Mutations in a nanobody designed against a DUF5615 domain-containing protein

The target was a DUF5615 domain-containing protein from the Bacteroidota/Chlorobiota group.

Target sequence: MNFLVDVNLPKHFSFFNHSNFLHLVDINPCMTDEEVWDYALEKGYTILTKDSDFYYKCLKNKVSPKIIQFRLGNVTLKQLHEYFKEHWEELVRQIEQATLVLAERDKLTILV

Starting nanobody, numbered sequentially along the chain: QVQLVETGGGLVQPGGSLRLSCTASGFTFGDHEMNWVRQAPGKGLEWLSGISGGGDRTYYADSVKGRFTISRDNAKNTLYLQMNSLQPDDTAVYFCAKGILEIIGGRPTTEGLDYWGQGTQVTVSS

Co-folded model of the target and the binder:
């Protein structure tokens, strides 16, 4: 599974330092949400984002890329690393069967 | 206003099959995710399966994956659960529910499900 990392997530986050992560900053940091959506669909990427606009696009469209949206509030890079270390395997497992996972501190919301 | 009515429960032998139906009214059925949930005697609610509004995406709890199939017919406002290879542990009241799945503490919950049917009894016994 390959991930497209939206600009609202840190580029210099060591967890994303693997070949299956592609950060939008390295392609075009000025892409609109519509362009990001279309690119992810075309290339088969799962979108990683903090942006709630993808949640609402997912609800309105029958065809959607896979999306993990993070709603963690203001977190340090250390706190974000701890979150990913604790939850990443579950997030991947859930998104394999779902269209969108809304990831909060203590709760996941699953759109099928 | 919103009504969900389950049918198709009954007594079945181990290894048998049943197909449950849930007829919906009072909302635009095809716009909403639908779910099956069960409650075994003396147990809590167990989420089983969900399906997208259009019917093209499905999701299953590990306990039923490969044995149960969720489907829908939006023209008939009807949700289905095909249950195969039934075992005594599948004995429960089965509910149709409208809403979105939530995972808390790594476990599916039913807290995001806002409308429920009355349930239909499935009994698996020799």
């Amino acid at each position: 599974m390959n991930f497209l990392v939206d600009v609202n997530l840190p580029k210099h986050f060591s967890f994303f330092n693997h070949s299956n992560f592609l950060h939008l900053v390295d392609i075009n940091p000025c892409m609109t949400d519509e362009e990001v959506w279309d690119y992810a669909l075309e290339k088969g990427y799962t979108i990683l984002t903090k942006d709630s606009d993808f949640y609402y696009k997912c609800l309105k469209n029958k065809v959607s890329p896979k999306i993990i949206q993070f709603r963690l509030g203001n977190v340090t890079l250390k706190q974000l690393h701890e979150y990913f270390k604790e939850h990443w395997e579950e997030l991947v497992r859930q998104i394999e069967q779902a269209t969108l996972v809304l990831a909060e501190r203590d709760k996941l919301t699953i759109l099928v | 206003q919103v009504q969900l009515v389950e049918t198709g429960g009954g007594l079945v032998q181990p290894g048998g099959s049943l197909r449950l139906s849930c007829t919906a009214s009072g909302f635009t059925f095809g716009d909403h995710e639908m779910n099956w949930v069960r409650q075994a005697p003396g147990k809590g609610l167990e989420w089983l399966s969900g399906i997208s509004g259009g019917g093209d995406r499905t999701y299953y709890a590990d306990s039923v994956k490969g044995r149960f199939t969720i489907s829908r017919d939006n023209a008939k406002n009807t949700l289905y659960l095909q249950m195969n290879s039934l075992q005594p542990d599948d004995t429960a009241v089965y509910f149709c529910a409208k809403g979105i799945l939530e995972i808390i503490g790594g476990r599916p919950t039913t807290e995001g499900l806002d409308y429920w049917g009355q349930g239909t009894q499935v009994t698996v016994s020799s």

All structures and effects on binding described here were computational predictions, and none was measured.

The first variant carried R57N in the binder's CDR2, where Arg57 hydrogen-bonded to target Thr99 and lay against both Thr99 and Val112. It was predicted to bind more tightly than the starting design, and the mutation was kept. Asn57 retained the bond to Thr99 and the contact with Val112, and added a hydrogen bond to the Val112 backbone. A short polar side chain probably fitted more comfortably beside the target's C-terminus.

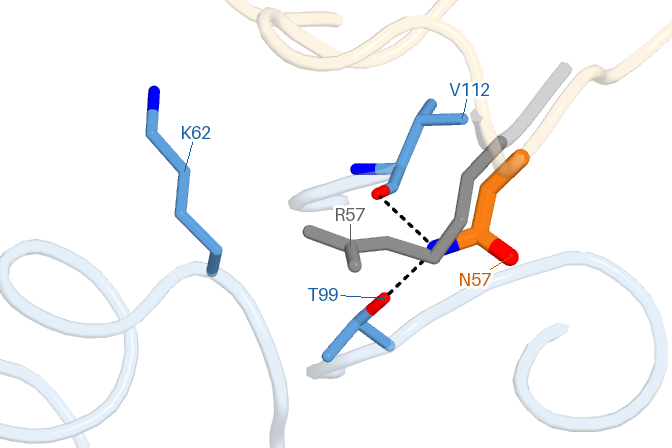
R57N is shown with the old side chain in gray, the new one in orange, and target Lys62, Thr99 and Val112 in blue. The close-ups each come from a single predicted structure, whose polar contacts are dashed; the text counts only contacts that most of the models share.

In CDR3, I103P replaced an isoleucine that rested on target Leu108 and Ile110 and shared a backbone hydrogen bond with Leu108. The variant scored far below the best design so far and was dropped. It could not be placed reliably on the target. Proline lacks an amide hydrogen and restricts the backbone, so it may have disrupted pairing with the target strand.

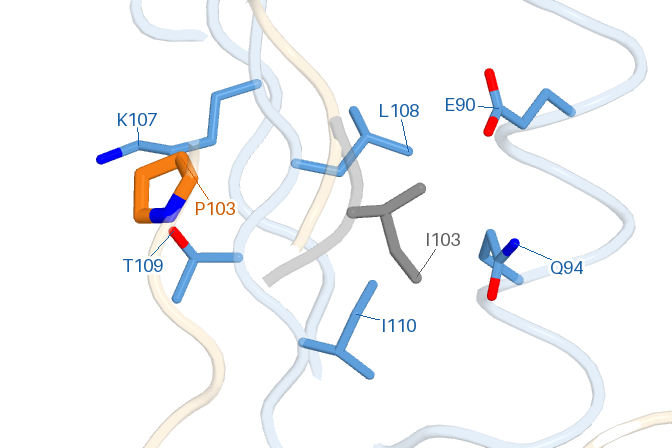
I103P is laid onto the earlier design's pose, near target Gln94, Leu108 and Ile110.

I51V shortened a CDR2 residue that only grazed target Val112. Predicted binding was essentially unchanged, and Ile51 stayed. Valine was just as peripheral, and a new hydrogen bond from the backbone of binder Tyr60 to target Gln97 brought no evident benefit.

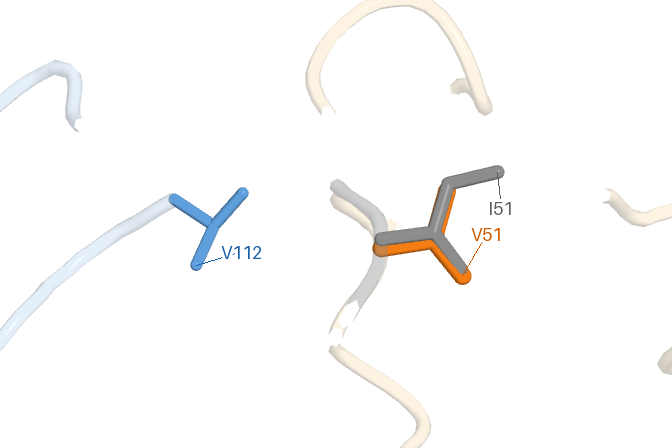
I51V is shown beside target Val112.

N57F put an aromatic ring in place of the binder asparagine that hydrogen-bonded to target Thr99 and the Val112 backbone. This was expected to reduce affinity greatly, so Asn57 remained. No dependable bound structure emerged. The phenylalanine side chain cannot make those bonds, and its rigid bulk may have been hard to accommodate.

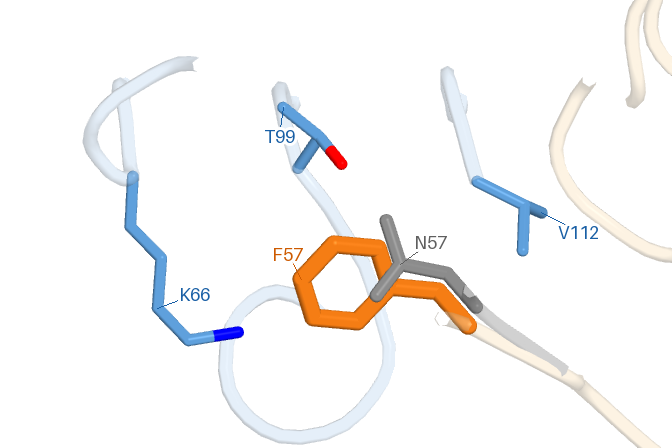
N57F is shown with target Lys66, Thr99 and Val112.

E102V changed a CDR3 glutamate that lay against target Lys107 and formed a salt bridge with it. The mutation was predicted to strengthen binding and was carried forward with R57N. Val102 still touched Lys107, without the charge pair. Valine favors an extended backbone and may have steadied this segment along the target strand, while binder Glu111 supplied a salt bridge to the same lysine.

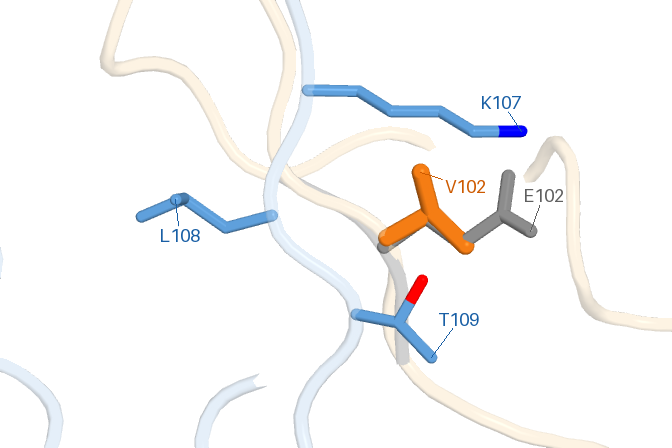
E102V is shown alongside target Lys107, Leu108 and Thr109.

I103W enlarged binder Ile103, which now contacted target Gln94 and Ile110 and still paired with the Leu108 backbone. The variant was predicted to bind much more weakly and was set aside. Trp103 kept the backbone bond, touched Gln94 and Leu108, and hydrogen-bonded to target Glu90. However, it no longer reached Ile110, and binder Glu33 lost its packing against target Val112, suggesting that the large ring gained its contacts at the expense of the wider fit.

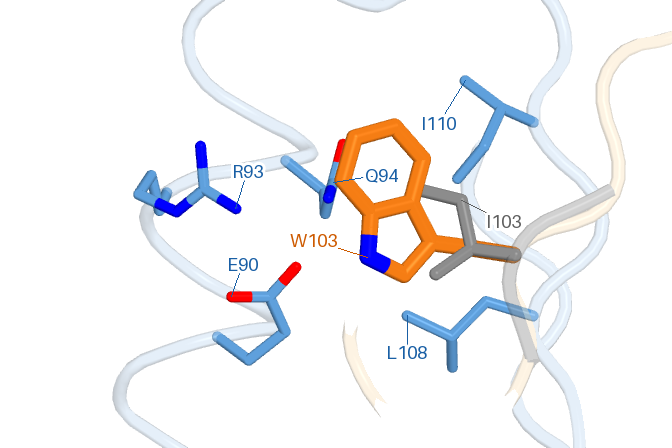
I103W is shown among target Glu90, Gln94, Leu108 and Ile110.

E111D shortened the CDR3 glutamate that formed a salt bridge with target Lys107. It scored about level with the best design so far and was not adopted. Asp111 made no persistent contact with the target, which implied that the salt bridge itself was dispensable.

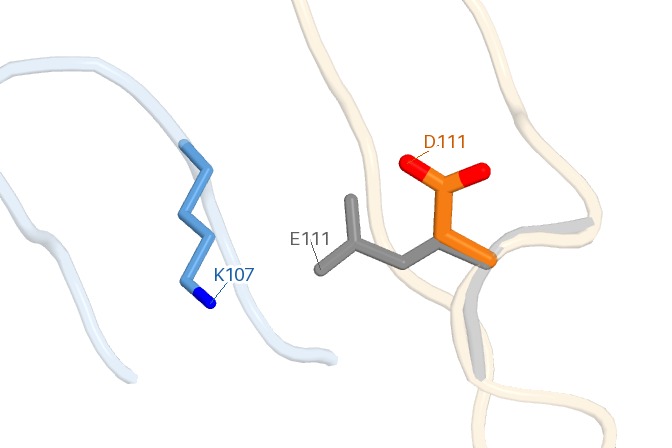
E111D is shown with target Lys107.

I103Y placed tyrosine where the binder's isoleucine met target Gln94 and Ile110 and bonded to the Leu108 backbone. Predicted binding weakened sharply, and Ile103 was retained. The variant had no trustworthy placement on the target. Together with the tryptophan result, this suggested that the site suited a compact aliphatic side chain better than an aromatic one.

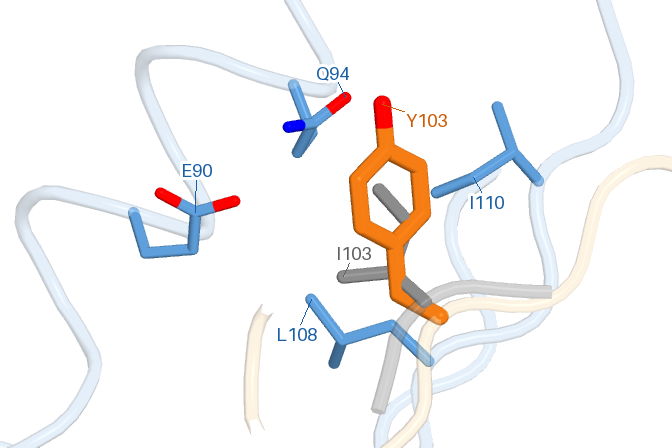
I103Y is shown near target Glu90, Gln94, Leu108 and Ile110.

L101G removed the side chain of a CDR3 leucine that held target Ile110 through both packing and a backbone hydrogen bond. The variant scored far below the best design so far and was discarded. The nanobody took up a different pose, with Gly101 bonding to the backbones of target Asp106 and Leu108. Lost packing and added flexibility probably allowed the loop to slip out of register.

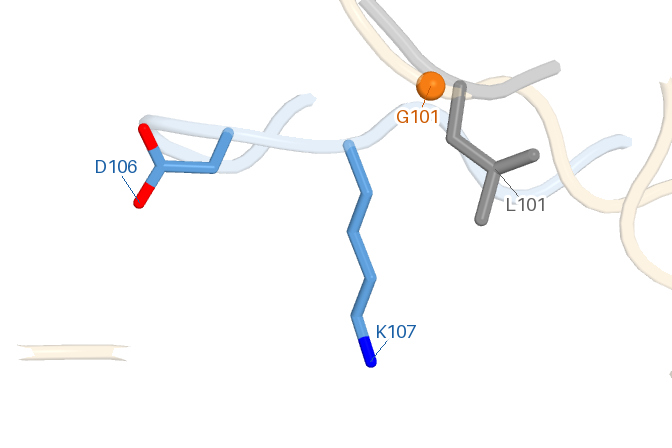
L101G is shown with the old binder laid onto the new pose, near target Asp106 and Lys107.

In CDR1, E33F replaced a glutamate that touched target Leu111 and Val112 and hydrogen-bonded to the Val112 backbone. A large drop in affinity was predicted, and Glu33 stayed. Phe33 kept only the packing against Val112, while binder Tyr59 lost its hydrogen bond to target Gln94 and its contacts with Gln97 and Ile110. The ring seemed to disturb a neighboring part of the interface as well as removing a polar anchor.

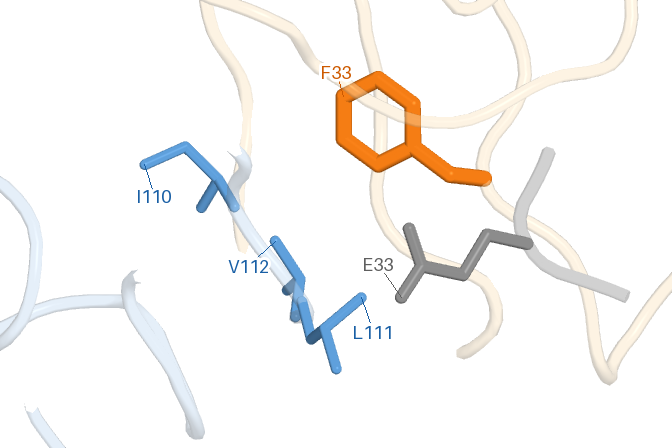
E33F is shown with target Ile110, Leu111 and Val112.

E111Y exchanged the binder glutamate paired with target Lys107 for tyrosine. This variant was predicted to bind far more weakly and was not kept. Its position on the target was uncertain, so contacts could not explain the result. Because aspartate had given up the salt bridge without apparent cost, the bulky ring was the likelier problem.

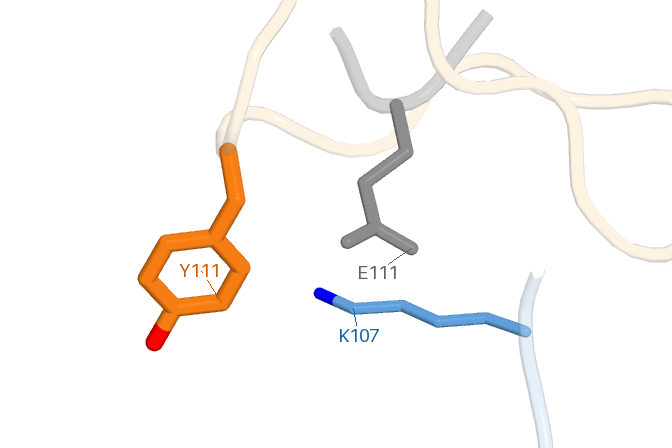
E111Y is laid onto the earlier design's pose beside target Lys107.

N57F was tried again, now in the design carrying Val102, where binder Asn57 simply rested against target Val112. It scored far below the best design so far and was again dropped. As before, no reliable complex was found. Asn57 showed no hydrogen bonds to the target in this background, which pointed toward a poor fit of the ring as the cause.

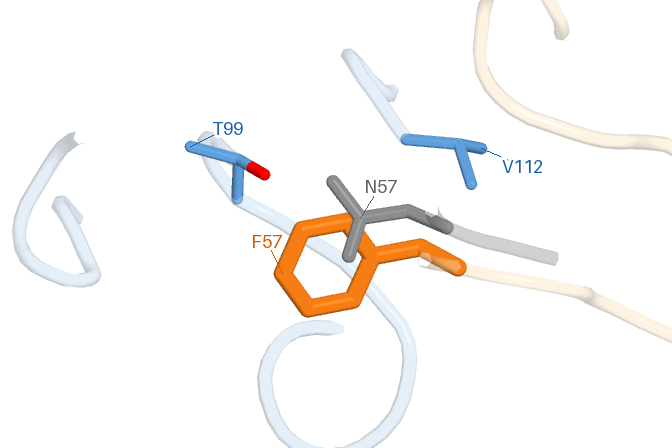
N57F is shown with target Thr99 and Val112.

G105L added a side chain to a CDR3 glycine that only brushed target Asp106. It was expected to reduce affinity substantially, so Gly105 remained. Leu105 lay against Asp106 and formed a backbone hydrogen bond with it, gains that did not account for the outcome. The loop may have needed glycine's conformational freedom, or leucine may have been a poor neighbor for the charged aspartate.

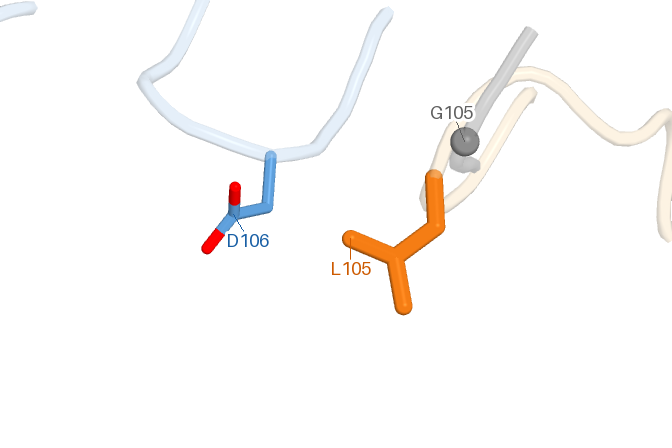
G105L is shown next to target Asp106.

N57R restored the binder's original arginine in place of the asparagine touching target Val112. The reversion was predicted to weaken binding, and Asn57 was retained. Arg57 touched Val112 and hydrogen-bonded to target Thr99 and the backbones of Lys62 and Val112. The preference for asparagine therefore did not follow from hydrogen bonding alone, and may have reflected the cost of confining a long, charged side chain.

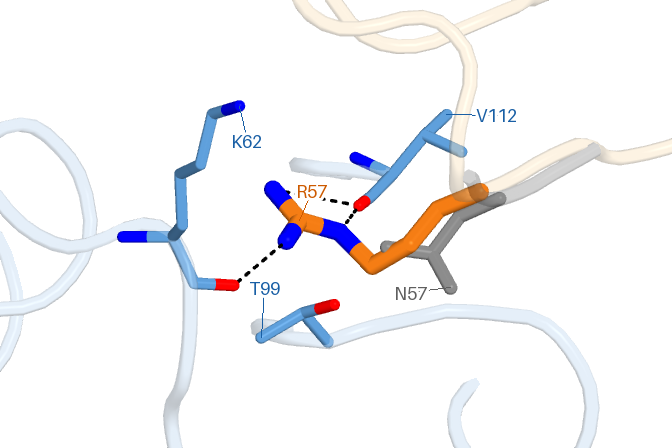
N57R is shown with target Lys62, Thr99 and Val112.

G106K introduced lysine at a CDR3 glycine in marginal contact with target Glu90. Expected affinity stayed about the same, and the mutation was left out. Lys106 formed no lasting contact with Glu90 or any other target residue, probably because it faced solvent.

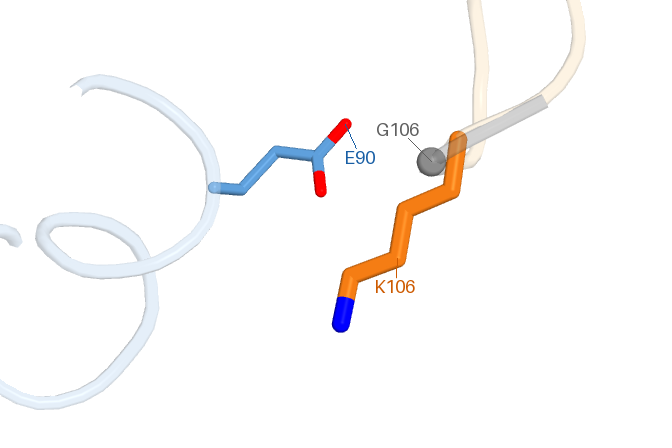
G106K is shown near target Glu90.

I100F altered the CDR3 isoleucine that sat against target Leu111. The mutation was expected to enhance affinity and joined R57N/E102V in the best design so far. Phe100 had the same partner, so no new contact explained the gain, although its broader ring may have covered the hydrophobic surface around Leu111 more fully.

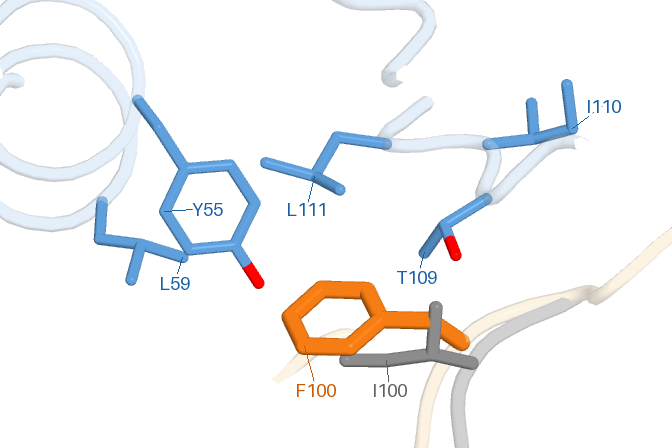
I100F is shown with target Tyr55, Leu59, Thr109, Ile110 and Leu111.

T110V changed a CDR3 threonine that had no stable contact with the target. The variant scored on a par with the best design so far, and Thr110 stayed. Val110 did not engage the target either, consistent with a similarly sized replacement outside the interface.

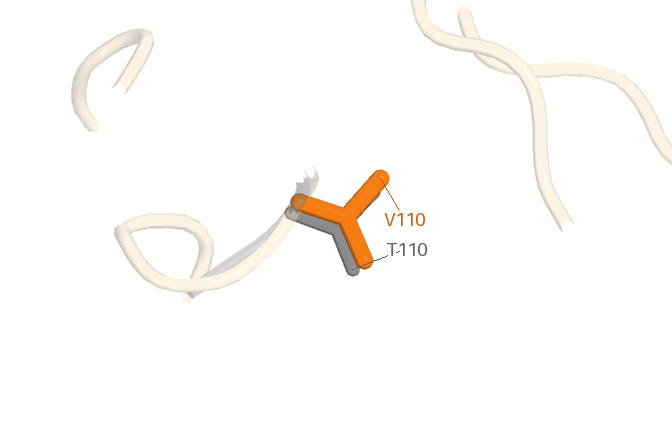
T110V is shown with no target residue close enough to be drawn.

L101Y substituted tyrosine for the binder leucine that lay against target Ile110 and paired with its backbone. The variant was predicted to bind more weakly, and Leu101 was kept. Tyr101 preserved both interactions, while binder Val102 gained contact with target Thr109 and binder Gly105 gained a backbone bond to target Asp106. These contacts left the loss unexplained, though leucine may have matched Ile110 better than a larger, more polar ring did.

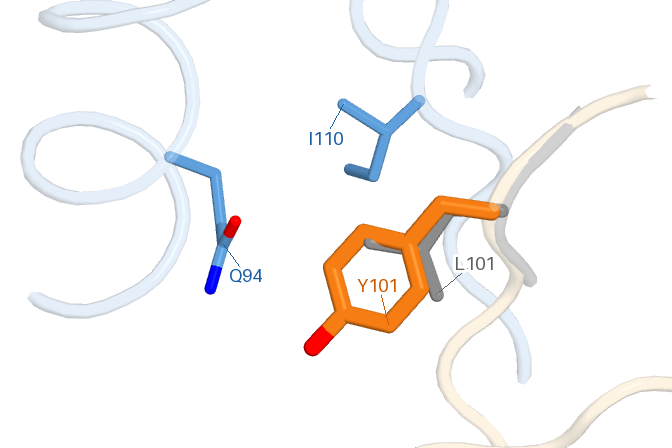
L101Y is shown with target Gln94 and Ile110.

The best design overall carried R57N/I100F/E102V. It was predicted to bind far more tightly than the starting nanobody, and its interface was modelled with confidence.

Final sequence: QVQLVETGGGLVQPGGSLRLSCTASGFTFGDHEMNWVRQAPGKGLEWLSGISGGGDNTYYADSVKGRFTISRDNAKNTLYLQMNSLQPDDTAVYFCAKGFLVIIGGRPTTEGLDYWGQGTQVTVSS

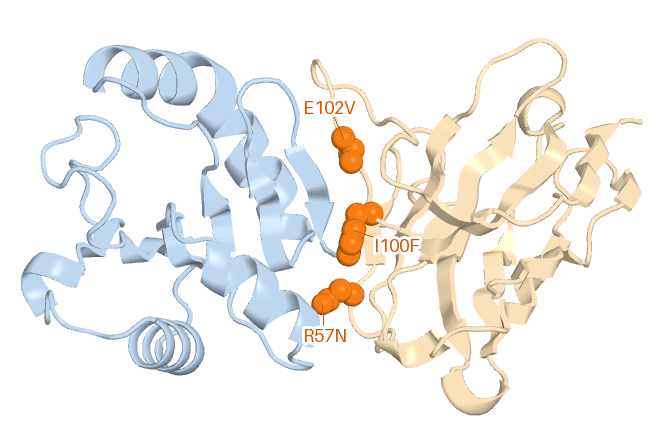
The final complex is shown with the target in pale blue, the binder in pale orange, and the side chains changed by R57N/I100F/E102V as orange spheres.

The predictions favored a binder whose CDR3 ran along the target strand from Leu108 to Leu111, held by backbone hydrogen bonds at binder positions 101 and 103. This stretch did best with hydrophobic side chains of particular shapes: phenylalanine at 100 against target Leu111, leucine at 101 and isoleucine at 103 against target Ile110, and valine at 102 against target Lys107. Around the target's terminal Val112, the preferred binder residues were polar, with glutamate at 33 and the compact asparagine at 57. Binder Tyr59, against target Gln94, Gln97, Ile110 and Val112, and binder Ile104, against target Lys107, also formed part of the interface but were never varied.

The predictions disfavored the aromatic residues tried at binder positions 33, 57, 101, 103 and 111, as well as arginine at 57. They also went against changes likely to alter the CDR3 backbone, namely proline at 103, glycine at 101 and leucine in place of Gly105. The mutations tried at binder positions 51, 106 and 110 made little difference. Overall, side-chain fit appeared to matter more to predicted affinity than extra hydrogen bonds or salt bridges did.